# Reading a minibinder's interface with TrkA

The binder covers a patch of β-strands and loops on TrkA, a putative potassium uptake protein from Campylobacterales. This surface offers aliphatic and aromatic side chains, a lysine, and exposed backbone groups that can form hydrogen bonds. A 65-residue helical minibinder meets it with helix 1, the following loop and helix 3.

Target sequence, possibly a single domain of the protein: MKTYAVLGLGKFGGHVAHGLLENGEQVIAVDINEESTKPFKGICDNLFIIDTTDINALRDTGIGSVDTAIVSIGQNVEASILSVMALKEIGVGEVIAKASTLIHGKILSKIGTDRVIYPERDAAKRLVKGLSFNPNLEVIDITNSMKIVRLNVGHAHHDITAQHFLSFFRADLKIVALKRANKWEYNADLALVLQDGDILLLFGHAKEVENFMSSKEILKFDK

Starting binder sequence: MSSASEFKRYIEEMLEALLEDADPENAKRIKKLLNILRRTPDDDTEKLQKIYEAFAKMIIERFSQ

All structures here, and all verdicts on binding, come from computation rather than measurement. Each variant is made from, and compared with, the parent sequence, meaning the best design so far. Residues numbered above 100 belong to the target, and the rest to the binder.

## Phe55Val

What happens when a small, branched valine replaces Phe55 in helix 3?

Result: Predicted affinity decreases. Phe55 rests against the target's Val176 and Phe203, whereas valine makes no lasting contact, probably for lack of reach. The binder also shifts, and helix 1 loses contacts with the target's Lys174 and Ala188, including the salt bridge from Glu13.

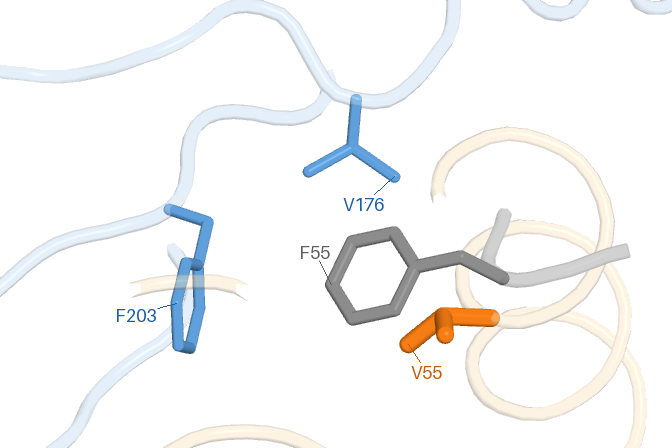
Phe55Val beside the target's Val176 and Phe203, with the old side chain in gray, the new one in orange and target residues in blue. These views use one predicted model apiece and draw its polar contacts as dashes; some don't hold up in repeat predictions, and the text doesn't count them.

## Met14Gln and Tyr52His

How does the binder fare with Met14Gln in helix 1 and Tyr52His in helix 3?

Result: The pair is computed to be unfavorable, with no reliable placement of the binder. In the parent, Met14 lies against the target's Lys174 and Phe203. Tyr52 hydrogen-bonds to the backbone of Ile175 and Val176 while covering Val176 and the Tyr186–Ala188 loop. Glutamine's polarity or histidine's shorter reach could be responsible.

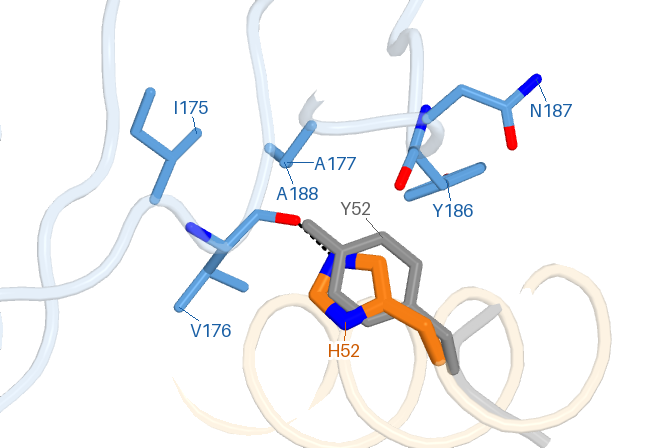
Tyr52His with the target's Ile175 to Ala177 and Tyr186 to Ala188.

## Leu18Met

Does it matter whether position 18 in helix 1 holds leucine or methionine?

Result: Leu18Met is expected to reduce affinity sharply, and the bound arrangement becomes uncertain. Leu18 nestles against the target's Ile142 and Phe203. Methionine is also hydrophobic, so the problem may be its longer, more flexible shape.

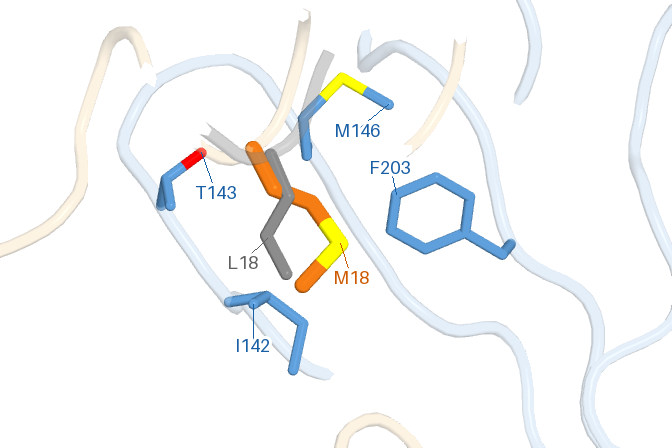
Leu18Met, overlaid on the parent's pose, near the target's Ile142, Thr143, Met146 and Phe203.

## Asp21Ser

What does serine do in place of Asp21, in the loop after helix 1?

Result: Predicted affinity falls, and the variant cannot be docked with confidence. Asp21 touches and hydrogen-bonds to the target's Thr143, and also bonds to the backbone of Asn144 and Ser145. A short, neutral serine probably cannot engage this loop as a carboxylate does.

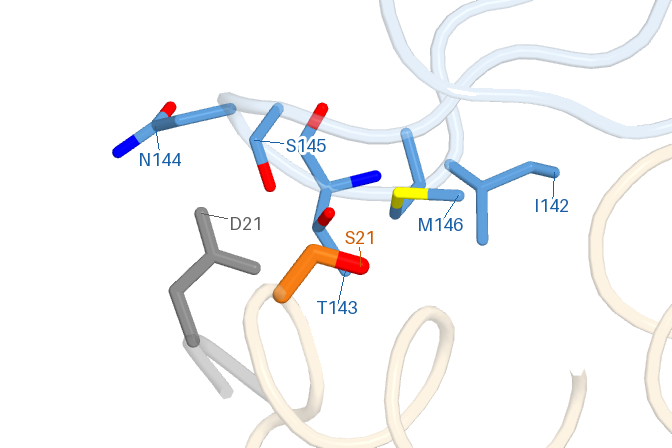
Asp21Ser, overlaid on the parent's pose, beside the target's Ile142 to Met146.

## Tyr10Val

What follows from exchanging Tyr10 in helix 1 for valine?

Result: This substitution is computed to be unfavorable and leaves the binding mode in doubt. Tyr10 lies against the target's Lys174 and Ala188 and hydrogen-bonds to the backbone of Ile175. Valine has neither ring nor hydroxyl, and either loss could matter.

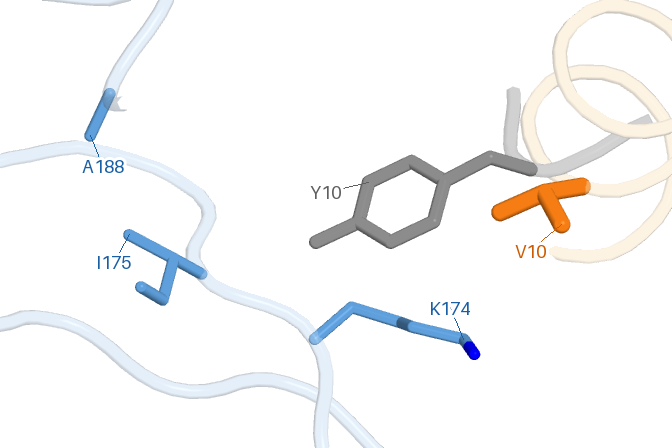
Tyr10Val with the target's Lys174, Ile175 and Ala188.

## Glu53Gln

What is the effect of neutralizing Glu53 in helix 3 with glutamine?

Result: Glu53Gln is expected to reduce affinity. Both side chains lean on the target's Tyr186, so the local contacts do not explain the outcome. Farther along the helix, the binder's Ile60 loses touch with the target's Leu201.

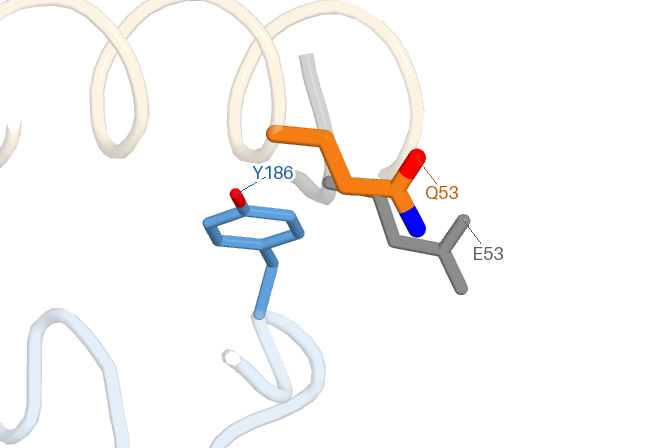
Glu53Gln beside the target's Tyr186.

## Met14Leu

How does leucine compare with Met14 in helix 1?

Result: Predicted affinity decreases. Leucine still meets the target's Lys174 and Phe203, but the binder's Glu13 loses its salt bridge to Lys174, and Phe63 parts from Leu201. Unbranched methionine may fit this space in a way that lets other residues settle.

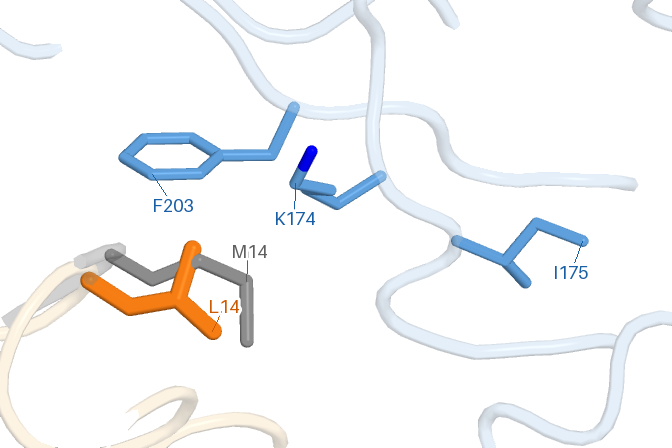
Met14Leu with the target's Lys174, Ile175 and Phe203.

## Glu13Leu and Ala22Ile

What comes of combining Glu13Leu in helix 1 with Ala22Ile in the following loop?

Result: Together they are computed to be unfavorable, and no dependable pose emerges. Glu13 lies along the target's Lys174 and forms a salt bridge with it, which leucine cannot do. Ala22 only grazes Thr143, and isoleucine might crowd that spot. The two effects cannot be separated.

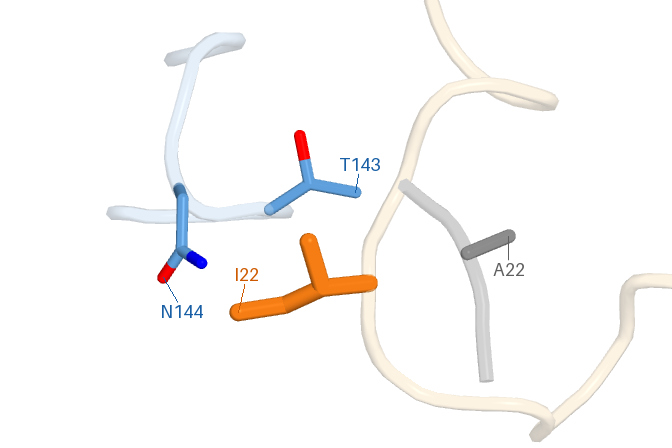
Ala22Ile, overlaid on the parent's pose, near the target's Thr143 and Asn144.

## Tyr10Phe and Ala17Arg

How does helix 1 respond to Tyr10Phe together with Ala17Arg?

Result: The combination is expected to reduce affinity, with the binder's position uncertain. Phenylalanine lacks the hydroxyl that presumably bonds Tyr10 to the target's Ile175 backbone. Arginine brings bulk and charge to where Ala17 sits against the target's Met146. Either could contribute.

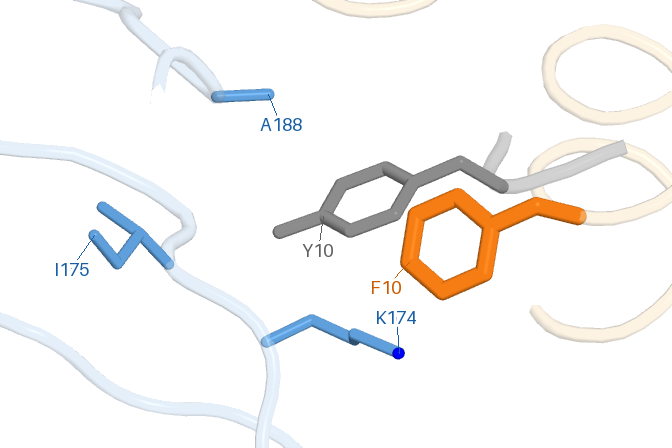
Tyr10Phe with the target's Lys174, Ile175 and Ala188.

## Lys57Tyr

What if tyrosine takes the place of Lys57 in helix 3?

Result: Predicted affinity drops, and the modelled complex is unreliable. Lys57 lies against the target's Tyr186. A flexible lysine can drape over an aromatic ring, whereas a rigid tyrosine may find no comfortable orientation there.

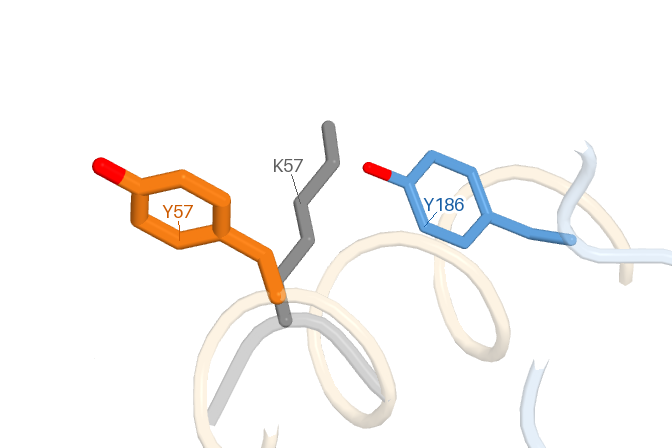
Lys57Tyr beside the target's Tyr186.

## Ala56Gly

What does removing the methyl group of Ala56 in helix 3 do?

Result: Ala56Gly is computed to be strongly favorable and joins the parent sequence. Alanine presses on the target's Val176 and Tyr186, while glycine hardly meets them. Elsewhere, the binder's Phe7 gains contact with Ala188. Glycine usually destabilizes a helix, but here the extra room may let the binder seat better.

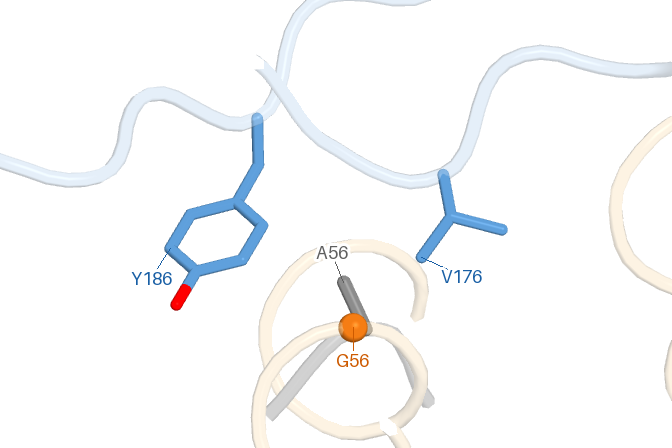
Ala56Gly with the target's Val176 and Tyr186.

## Tyr10Gln

How does polar glutamine perform in place of Tyr10 in helix 1?

Result: Predicted affinity decreases steeply. Glutamine holds none of tyrosine's contacts with the target's Lys174, Ile175 and Ala188, suggesting that polarity alone is insufficient. The binder's Glu13 also stops packing against Lys174, and Asp21 loses its bond to Ser145. New contacts from Asp21 to Asn144 and from Ile59 to Phe203 do not compensate.

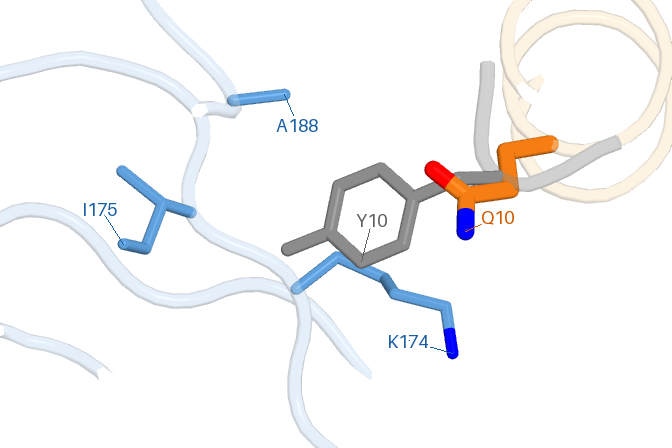
Tyr10Gln with the target's Lys174, Ile175 and Ala188.

## Glu13Arg and Phe55Leu

What happens when Glu13Arg in helix 1 accompanies Phe55Leu in helix 3?

Result: The pair is expected to reduce affinity greatly, and no trustworthy pose is found. Arginine puts a positive charge where glutamate paired with the target's Lys174. Leucine offers less surface than phenylalanine to Val176 and Phe203. Both are plausible causes, and neither is isolated.

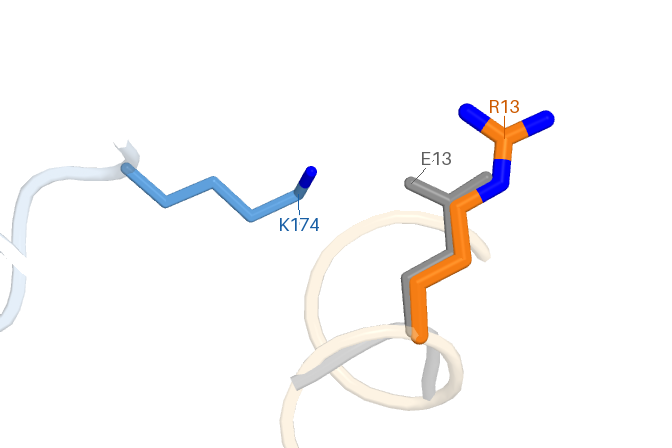
Glu13Arg, overlaid on the parent's pose, beside the target's Lys174.

## Ala17Gly

What is the consequence of trimming Ala17 in helix 1 to glycine?

Result: Predicted affinity increases, and Gly17 is carried forward. Alanine sits against the target's Met146, whereas glycine only brushes Ser145 and Met146. The binder's Asp21 also gives up its hydrogen bonds to Thr143 and the Asn144 backbone. These losses do not explain the gain, though relief of crowding is one possibility.

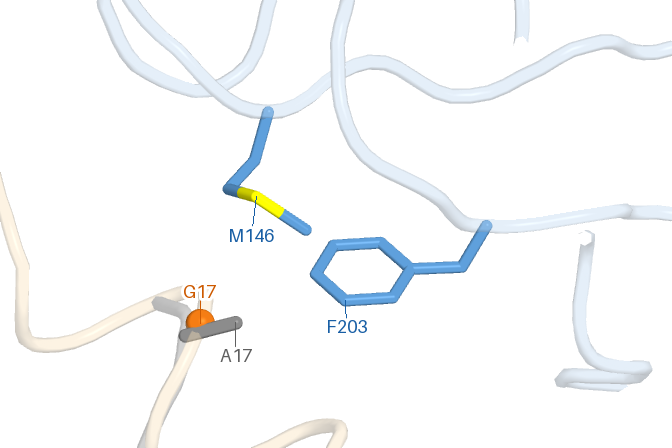
Ala17Gly with the target's Met146 and Phe203.

## Arg62Ile and Phe63Met

How do Arg62Ile and Phe63Met act together at the end of helix 3?

Result: The pair is expected to enhance affinity, and both enter the parent sequence. Arg62 hydrogen-bonds to the backbone of the target's Ile142, while isoleucine makes a nonpolar contact with that residue. Met63 keeps phenylalanine's contacts with Ile140 and Leu201 and adds Ile148. The binder's Ile59 also reaches Phe203. Fuller coverage of this hydrophobic patch probably helps, but neither substitution can be credited alone.

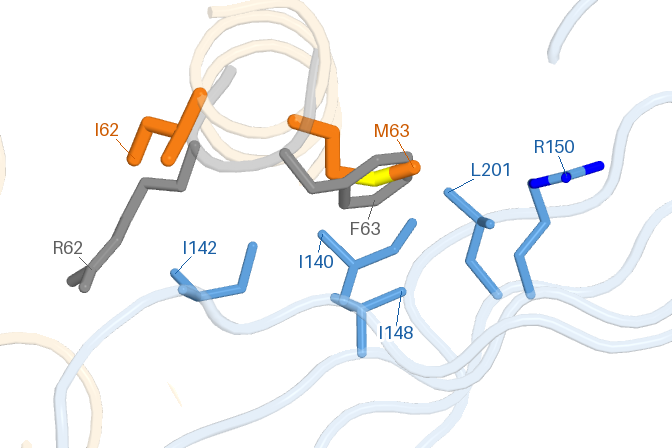
Arg62Ile and Phe63Met with the target's Ile140, Ile142, Ile148, Arg150 and Leu201.

## Tyr10Phe

What does Tyr10Phe do on its own, removing only a hydroxyl from helix 1?

Result: It is computed to be strongly unfavorable. The ring still lies against the target's Lys174 and Ala188, but the hydrogen bond to the Ile175 backbone disappears. The binder's Glu13 stops packing against Lys174, although Asp21 regains its bond to Thr143. Together with the valine and glutamine variants, this suggests that the site needs a hydroxyl held at the reach of a ring.

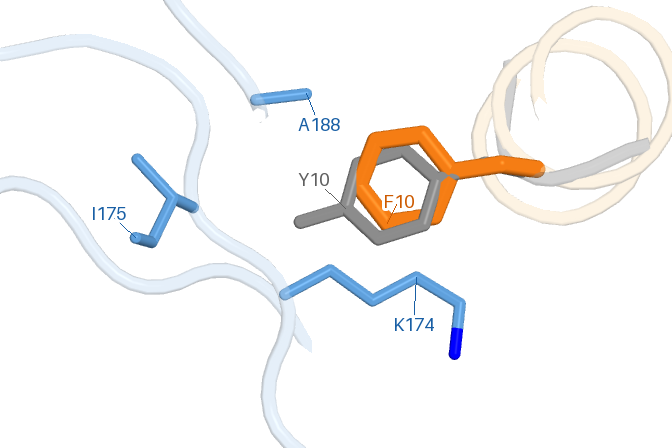
Tyr10Phe with the target's Lys174, Ile175 and Ala188.

## Ile60Leu

What changes when Ile60 in helix 3 becomes its isomer, leucine?

Result: Predicted affinity is essentially unchanged, and the parent keeps Ile60. Leucine retains the contacts with the target's Trp184 and Tyr186 but not with Leu201. This aromatic surface appears to accept either branching pattern.

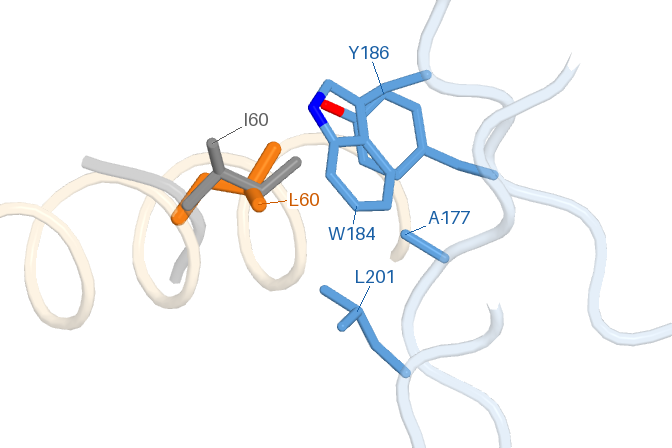
Ile60Leu with the target's Ala177, Trp184, Tyr186 and Leu201.

## Tyr10Leu and Tyr52Ile

How does the binder fare with Tyr10Leu in helix 1 and Tyr52Ile in helix 3?

Result: Predicted affinity decreases markedly, and the pose is uncertain. In the parent, both tyrosines hydrogen-bond to the target's Ile175 backbone and touch Ala188, with Tyr52 also bonding to Val176. Aliphatic side chains cannot make these bonds, which probably matters, though each position's share is unknown.

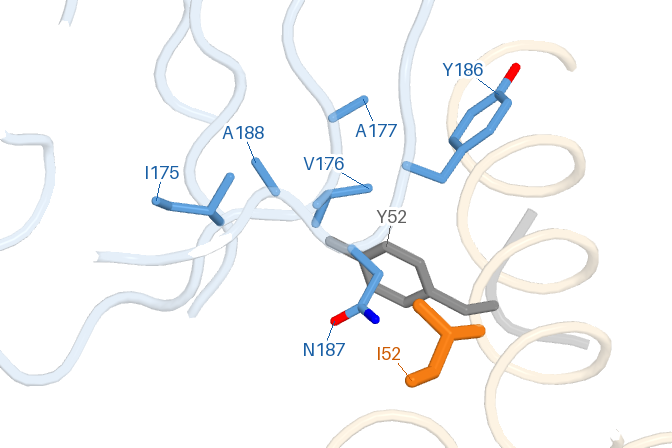
Tyr52Ile with the target's Ile175 to Ala177 and Tyr186 to Ala188.

## The resulting design

The best design carries Ala17Gly, Ala56Gly, Arg62Ile and Phe63Met. It is expected to bind much more strongly than the starting binder, and its interface is modelled with confidence.

Final binder sequence: MSSASEFKRYIEEMLEGLLEDADPENAKRIKKLLNILRRTPDDDTEKLQKIYEAFGKMIIEIMSQ

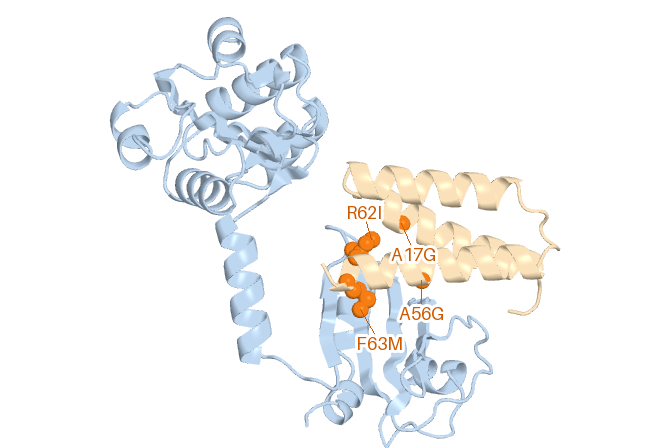
The whole final complex, with the target in pale blue, the binder in pale orange and side chains that differ from the start as orange spheres.

## What this target wants from a binder

The predictions favor tyrosines that reach the target's backbone at Ile175 and Val176. The case is clearest for the binder's Tyr10, since Tyr52 is changed only in pairs. Nearby, the acidic Glu13 complements the target's Lys174, though it too is never tested alone.

Around the target's Phe203, the predictions favor particular hydrophobic shapes: Met14, Leu18 and Phe55, supported by Ile59. Ile62 and Met63 together suit the patch formed by Ile140, Ile142, Ile148 and Leu201, and position 60 accepts isoleucine or leucine against Trp184 and Tyr186.

Where the helices approach the target closely, glycine is preferred to alanine, at position 17 by Met146 and especially at 56 by Val176 and Tyr186. Among the polar residues, the predictions favor keeping Asp21 at the target's Ser145 loop, and Glu53 and Lys57 along Tyr186.

The changes to avoid, on these predictions, are removing Tyr10's hydroxyl, shrinking Phe55 to valine, putting tyrosine at position 57, and treating leucine and methionine as interchangeable at positions 14 and 18.